A minibinder against an archaeal HTH hxlR-type domain-containing protein

The target is an HTH hxlR-type domain-containing protein from Archaea.

Target sequence: MEVWEDLKNMRNCPIEVSLNYLGKKWTMQIIRDLFNGKKRFSEFLESNPQISTKMLSLRLKELQESGLIKKTVISTTPVKIKYSLTQKGKALNRILFRLAEFSLNNYPNDVYYKAPKSIESDMLNLKDFFEANNF

Starting binder sequence: MSSEELKELKEVVQELKEDVADIKDAIEYVSILLEEAAGKDGKEVKERAKQLEETGFEFMEAAMKAIKAIKEAIEAAEEELQ

The predicted pose of the binder on its target:
């Protein structure tokens, strides 16, 4: 029995709806960078050296249109444009933590250069970071 | 090359990165203003705004390649001076 049969008021699977907003390449990497304090177009390029400028622009536009980020012109002498998370975008903090938790628990050899002193300590630090209220 | 000269060269690279980002933002800002001025009915102006945005992307890619090449030259100089 599919979970859908108990939730007949849903026109769409909520996981599929989330994936429509979050599932494209680079989307979650940009959101990760925003949580890490990156704000300018050039900073996203540096953090993701394989993304093209056209693809980065497209992802930022999609994120803006979906209400997850906002673009702000903060100066015109010289012109400076910054990107920031919206309140809706900040709600992704726990999803980012759960992604990290999954990889630390299941693929630690892909995450670490060498065995860490304590995966649990690293996980607690990541949880504290993503659940902080200063984004 | 002295440690002082190396430090100054790295500062110039950082200033160049900021200048490149500012130029790209200025190009994009003009594109934004053109799209706002065009509204719904200004198809030619909107097409030119899109072309301008694409020109900004081309500028950024060329500038980042130059910055990468400069950084690699600095790193090579650092290794030689060890």
């Amino acid at each position: 029995m599919e979970v859908w049969e108990d939730l007949k008021n849903m026109r769409n699977c909520p996981i599929e709806v989330s994936l429509n907003y979050l599932g494209k390449k680079w989307t979650m990497q940009i959101i990760r960078d925003l949580f890490n304090g990156k704000k300018r177009f050039s900073e996203f390029l540096e953090s993701n050296p394989q993304i093209s400028t056209k693809m980065l622009s497209l992802r930022l536009k999609e994120l803006q249109e979906s209400g997850l980020i906002k673009k702000t012109v903060i100066s015109t002498t010289p012109v400076k444009i910054k990107y920031s998370l919206t309140q809706k975008g900040k709600a992704l903090n726990r999803i980012l933590f759960r992604l990290a938790e999954f990889s630390l628990n299941n693929y630690p050899n892909d995450v670490y250069y060498k065995a860490p002193k304590s995966i649990e300590s690293d996980m607690l630090n990541l949880k504290d970071f993503f659940e902080a209220n200063n984004f | 090359m002295s440690s002082e000269e190396l430090k100054e060269l790295k500062e110039v690279v950082q200033e160049l990165k900021e200048d490149v980002a500012d130029i790209k933002d200025a190009i994009e800002y003009v594109s934004i203003l053109l799209e706002e001025a065009a509204g719904k009915d200004g198809k030619e102006v909107k097409e030119r705004a899109k072309q301008l945005e694409e020109t900004g992307f081309e500028f950024m890619e060329a500038a980042m390649k130059a910055i990468k090449a400069i950084k690699e030259a600095i790193e090579a100089a650092e290794e030689e001076l060890q």

All structures and binding outcomes here come from computation, and none has been measured.

Round 1. The change is Ala21Arg, in the binder's first helix, where alanine makes a backbone hydrogen bond with target Arg40. With Ala21Arg in place, predicted binding is far weaker than for the starting design, which remains the working design. The variant has no reliable modelled position on the target. A long, positive side chain may be both crowded here and repelled by Arg40.

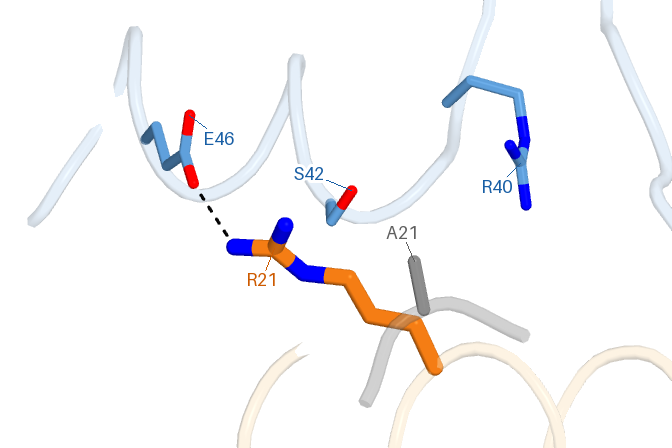
Ala21Arg with target Arg40, Ser42 and Glu46; in the close-ups, old side chains are gray, new ones orange and target residues blue. Dashes in these pictures mark polar contacts in a single prediction; the discussion ignores those that don't recur across predictions.

Round 2. Lys71Arg alters a residue in the binder's second helix that forms a salt bridge with target Glu46. Given this change, the variant is expected to roughly equal the working design in binding, and it is not kept. Arginine makes the same bridge, suggesting that either positive side chain serves.

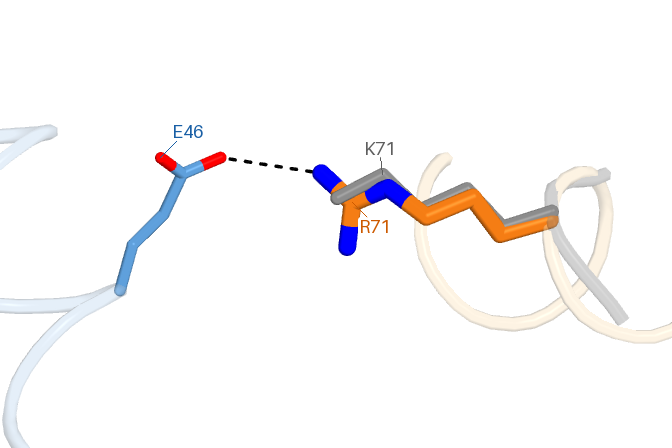
Lys71Arg with target Glu46.

Round 3. Phe57Leu replaces a second-helix ring that lies against target Lys54 and Ser57 and makes a backbone hydrogen bond with target Thr53. Against the target, the variant is predicted to perform far better, and it becomes the working design. Leucine preserves these contacts and adds packing with target Phe41 and Thr53, although binder Ala26 and Tyr29 loosen their hold on target Val79 and Thr76, respectively. The smaller, still hydrophobic side chain probably fits more snugly between these target helices.

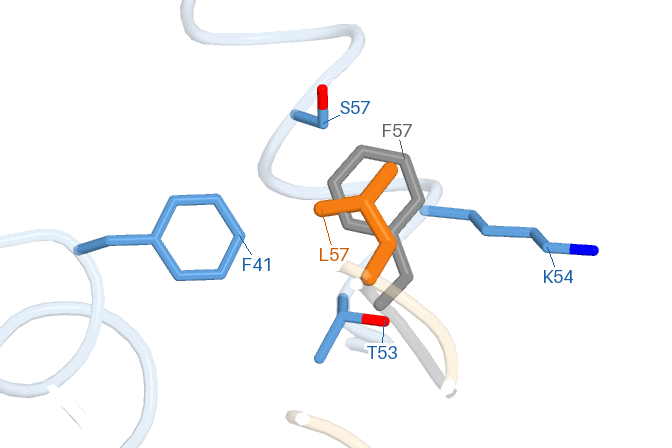
Phe57Leu with target Phe41, Thr53, Lys54 and Ser57.

Round 4. Lys24Phe/Glu28Met alters the first helix, where Lys24 rests on target Phe41, and Glu28 pairs with target Lys71 and packs against Ile81. With both changes in place, predicted binding is stronger, and the pair joins Leu57 in the working design. Phe24 still meets Phe41, while Met28 gives up the salt bridge and only grazes Ile81. An aromatic ring plausibly suits Phe41 better than a charged chain does, but the contributions of the changes cannot be separated.

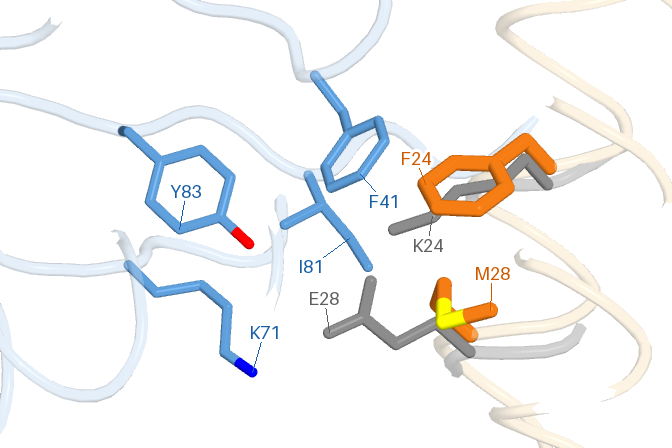
Lys24Phe/Glu28Met with target Phe41, Lys71, Ile81 and Tyr83.

Round 5. Leu57Lys/Met60Lys replaces neighbors on the second helix. Both touch target Phe41 and Thr53, with Leu57 also reaching Lys54 and Ser57, and Met60 reaching Ser42 and Leu45. The variant is expected to fall far short of the working design in binding and is discarded. No dependable bound arrangement emerges. Burying positive charges on a partly hydrophobic surface near target Lys54 is probably costly, though either lysine could dominate the loss.

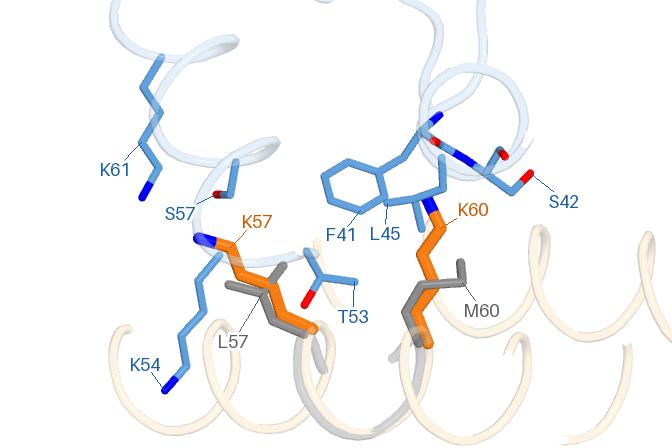
Leu57Lys/Met60Lys overlaid on the working design's pose, with target Phe41, Ser42, Leu45, Thr53, Lys54, Ser57 and Lys61.

Round 6. Lys68Phe alters a second-helix residue with no persistent target contact. Against the target, the variant is predicted to perform on par with the working design, which stays unchanged. The ring settles against target Glu46 and Pro49, binder Lys17 also packs against Glu46, and binder Glu18 gains a salt bridge with target Lys80. The ring may be too exposed for its packing to add much.

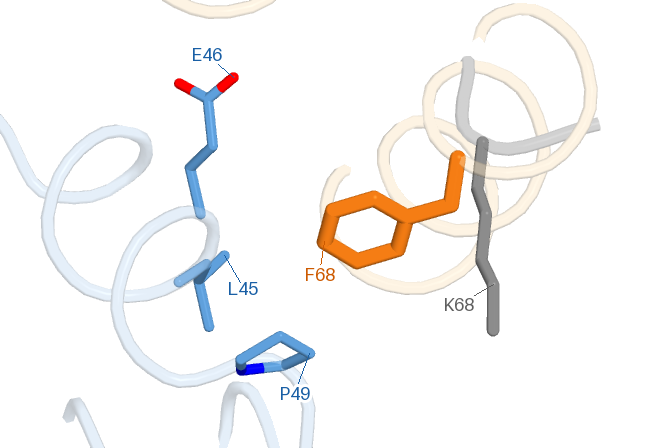
Lys68Phe with target Leu45, Glu46 and Pro49.

Round 7. Asp22Asn/Glu61Gly affects both binder helices. Asp22 forms salt bridges with target Arg40 and Lys80 and touches Pro78, while Glu61 packs against target Thr53 and hydrogen bonds to its side chain and backbone. With the pair in place, predicted binding is about the same, and neither change is kept. Asn22 hydrogen bonds to Arg40 and still touches Pro78, while Gly61 scarcely reaches Thr53. Binder Glu18 picks up the bridge to Lys80, which may compensate for the lost charge.

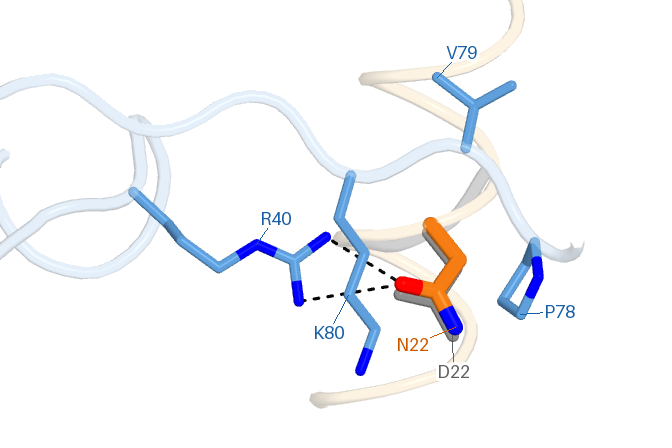
Asp22Asn with target Arg40, Pro78, Val79 and Lys80.

Round 8. Ala21Ser/Asp22Asn alters adjacent binder residues that both engage target Arg40, the first through its backbone and the second through its charge. The variant is expected to match the working design in binding and is set aside. Ser21 hydrogen bonds to target Ser42 instead, and binder Met60 loses contact with that residue. Asn22 and Glu18 behave as in round 7, while binder Asp25 and Ala26 pack against target Val79. These exchanges appear to balance, with serine small enough to fit at position 21.

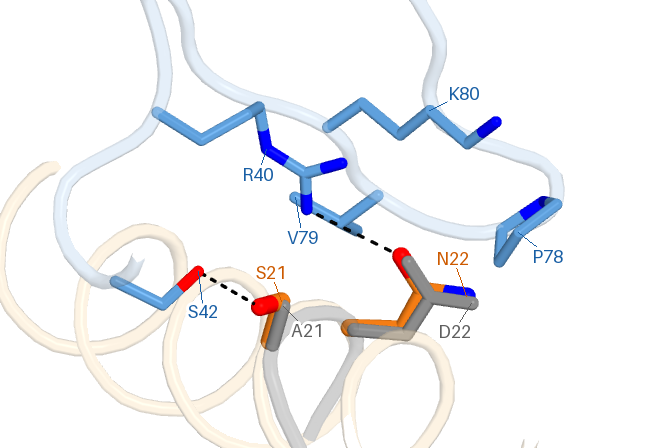
Ala21Ser/Asp22Asn with target Arg40, Ser42, Pro78, Val79 and Lys80.

Round 9. Ile32Glu/Lys68Phe replaces a first-helix isoleucine that only brushes target Lys71, Val73 and Ile81, together with the lysine that lacks a lasting partner. The variant is predicted to perform on par with the working design and is not adopted. Glu32 forms a salt bridge with target Lys71, and Phe68 again meets target Glu46 and Pro49, while binder Leu57 slips away from target Phe41. An exposed salt bridge may gain little over contact with water.

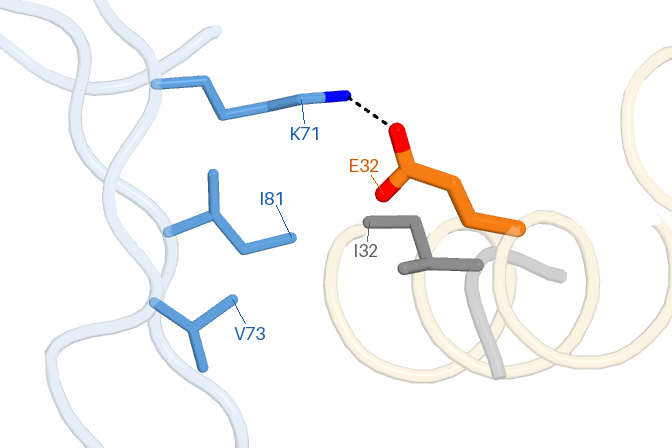
Ile32Glu with target Lys71, Val73 and Ile81.

Round 10. Ala21Ser/Ala26Gly replaces the first-helix alanines that hydrogen bond through the backbone to target Arg40 and lightly touch target Val79, respectively. With these changes, predicted binding is about the same, so the working design stands. Ser21 keeps the Arg40 bond and adds one to target Ser42, while Gly26 remains marginal to Val79. The new bond brings no evident net benefit, perhaps because it only replaces bonds to water.

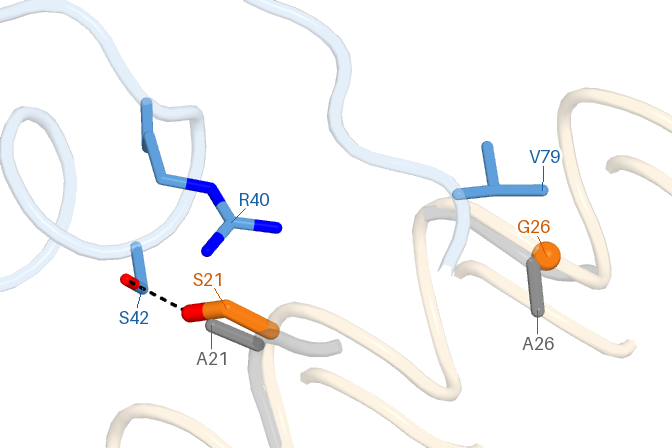
Ala21Ser/Ala26Gly with target Arg40, Ser42 and Val79.

Round 11. Glu61Gly, on its own, removes the binder side chain that packs against and hydrogen bonds to target Thr53. The variant is expected to roughly equal the working design in binding and is not carried forward. Glycine makes only faint contact with Thr53, so the glutamate's interactions appear dispensable, in agreement with round 7.

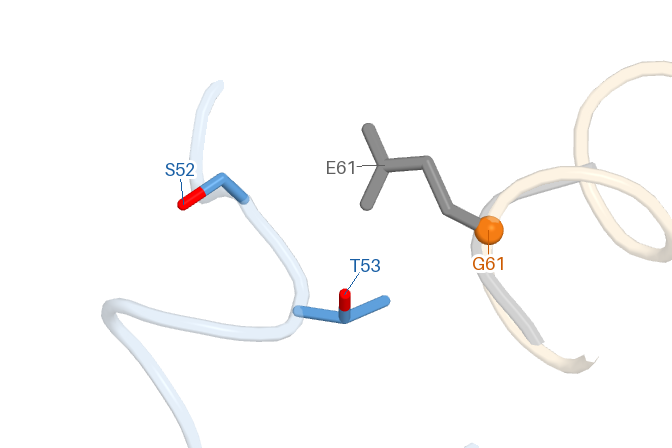
Glu61Gly with target Ser52 and Thr53.

Round 12. Ala26Ser adds a hydroxyl to a binder residue that just reaches target Val79. Against the target, the variant is predicted to perform on par with the working design, which is retained. Ser26 and binder Asp25 now pack against Val79, and binder Tyr29 regains target Thr76. Closer contact with this target loop seems to matter little.

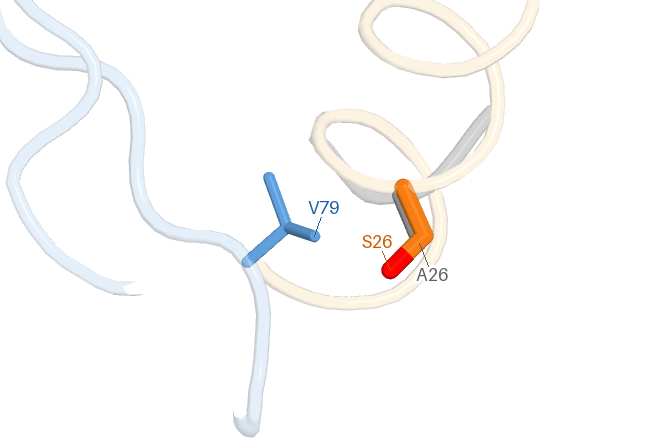
Ala26Ser with target Val79.

Round 13. Leu57Ile reshapes the binder side chain that sits among target Phe41, Thr53, Lys54 and Ser57. With Leu57Ile in place, predicted binding is weaker, and leucine stays. Isoleucine loses the Phe41 contact and the backbone bond to Thr53, and binder Glu61 also parts from Thr53. Since the Phe41 and Glu61 contacts lapse without penalty in rounds 9 and 11, respectively, the likelier cause is a poorer overall fit from branching next to the backbone.

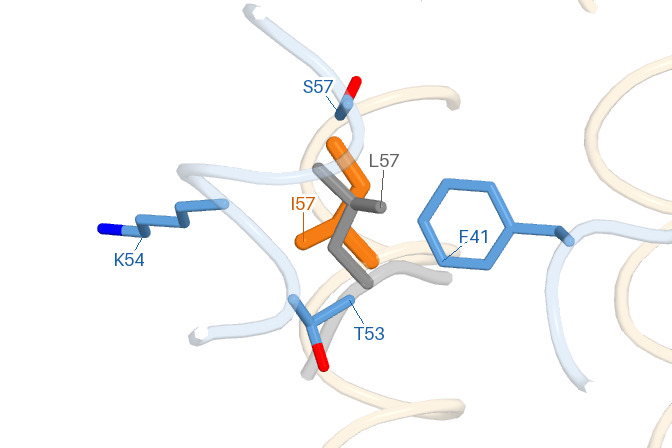
Leu57Ile with target Phe41, Thr53, Lys54 and Ser57.

Round 14. Leu33Lys/Met60Gln replaces a first-helix leucine with no regular target contact and the methionine that lies against target Phe41, Ser42, Leu45 and Thr53. The variant is expected to fall short of the working design in binding and is dropped. Lys33 stays clear of the target, and Gln60 keeps all those partners except Ser42. A polar amide probably suits Phe41 and Leu45 less well than methionine does, although Lys33 could also disturb the binder's own packing.

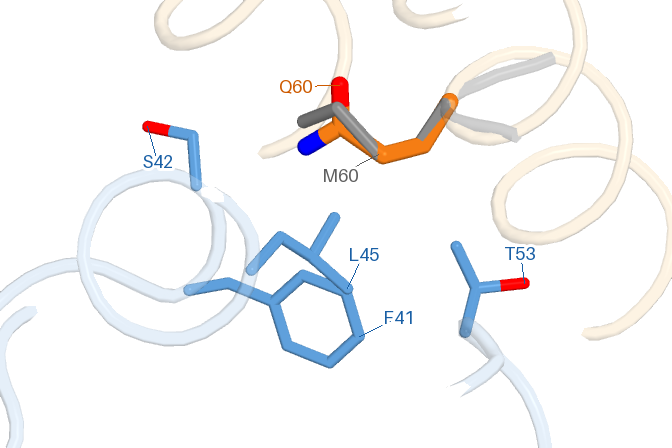
Met60Gln with target Phe41, Ser42, Leu45 and Thr53.

Round 15. Phe24Ile/Leu57Tyr alters binder residues that both touch target Phe41, with Leu57 also contacting Thr53, Lys54 and Ser57. The variant is predicted to perform far worse than the working design and is rejected. Its placement on the target is too uncertain to assign contacts. Tyrosine may be too bulky, consistent with leucine's advantage over phenylalanine, but losing the ring at position 24 may also contribute.

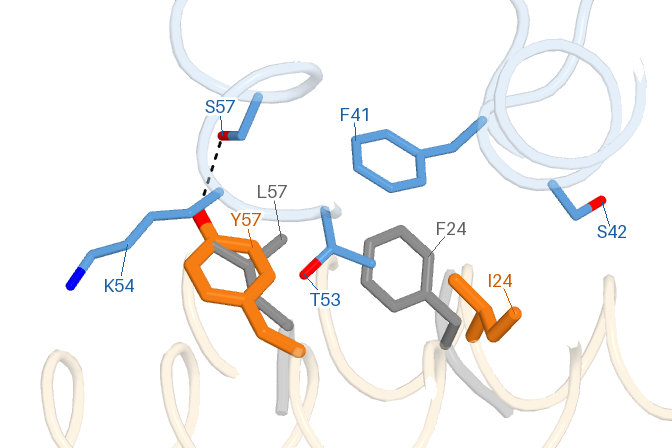
Phe24Ile/Leu57Tyr with target Phe41, Ser42, Thr53, Lys54 and Ser57.

Round 16. Lys17Arg/Leu57Asn replaces a first-helix lysine paired with target Glu46 and the leucine lodged between target Phe41 and Lys54. With both changes in place, predicted binding is far weaker, and neither is kept. Arg17 maintains its salt bridge, but binder Lys71 loses its own to Glu46. Asn57 stays on target Thr53 and hydrogen bonds to target Ser57, while leaving Phe41 and Lys54. Lost hydrophobic packing is the likely cost, though an effect of Arg17 cannot be excluded.

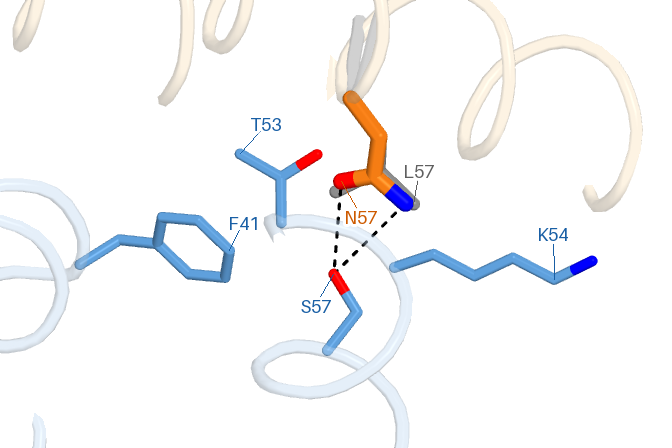
Leu57Asn with target Phe41, Thr53, Lys54 and Ser57.

Round 17. Ala26Asp puts a negative charge on the binder residue at the fringe of target Val79. The variant is expected to roughly equal the working design in binding and is not retained. Aspartate only skims target Pro78 and Val79. As with glycine and serine, this position seems too peripheral for the substitution to matter.

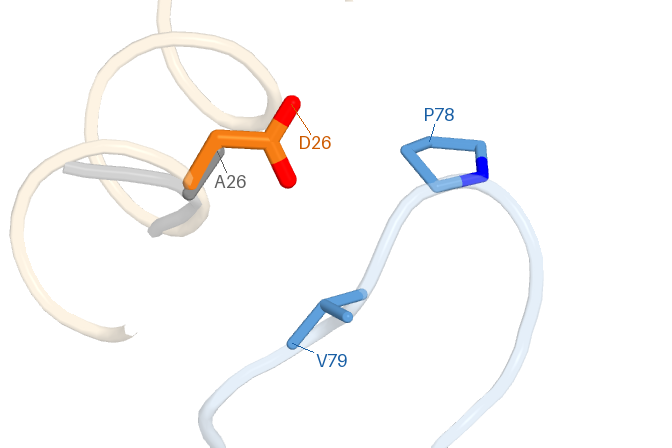
Ala26Asp with target Pro78 and Val79.

Round 18. Asp25Asn/Met28Ile alters the first helix. Asp25 forms a salt bridge with target Arg40, packs against Lys80 and Ile81, and hydrogen bonds to the Ile81 backbone, while Met28 only grazes Ile81. The variant is predicted to perform far worse than the working design and is discarded. Both new residues pack against Ile81, and Asn25 touches Val79, but the salt bridge and backbone bond disappear, as does binder Ala21's bond to Arg40. Neutralizing Asp25 probably dismantles this network, although Ile28 may share responsibility.

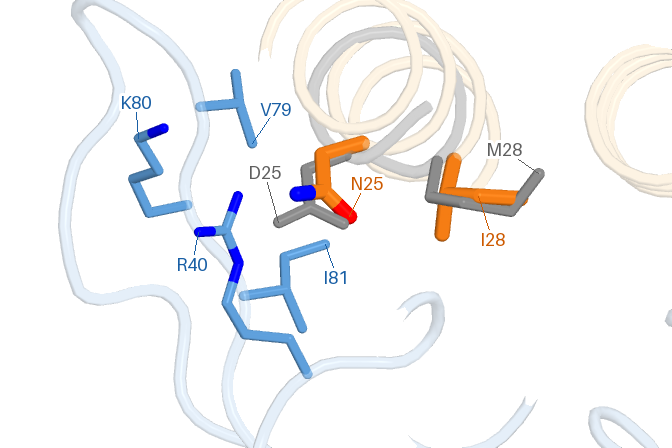
Asp25Asn/Met28Ile with target Arg40, Val79, Lys80 and Ile81.

The best design is that of round 4, carrying Lys24Phe/Glu28Met/Phe57Leu. It has a confidently modelled interface and is predicted to bind far better than the starting design.

Final binder sequence: MSSEELKELKEVVQELKEDVADIFDAIMYVSILLEEAAGKDGKEVKERAKQLEETGLEFMEAAMKAIKAIKEAIEAAEEELQ

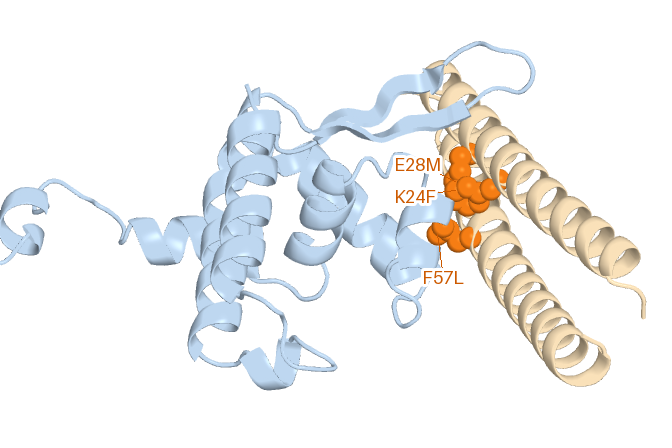
The final complex, with the target pale blue, the binder pale orange and side chains that differ from the start as orange spheres.

For this target, the predictions favor hydrophobic side chains of suitable shape around target Phe41, Leu45 and Thr53. The clearest preference is for leucine at binder position 57, where phenylalanine and isoleucine each do worse. Methionine at 60 and phenylalanine at 24 are also favored, though this evidence comes from paired changes. Beside this patch, the predictions favor aspartate at binder position 25, linking target Arg40 to the Ile81 backbone, and a small residue such as alanine or serine at 21.

The modelled interface also includes binder Lys17 and Lys71 paired with target Glu46, binder Glu53 with target Lys61, binder Met64 against target Leu45 and Glu46, and binder Tyr29 against target Val73 and Val79. The need for these contacts is not tested directly. Binder positions 22, 26, 32, 61 and 68 tolerate the substitutions tried, and added peripheral contacts bring no predicted gain. The predictions argue against arginine at 21 and, less directly, against polar or charged residues at 57 and 60, tyrosine at 57, and removing the charge at 25.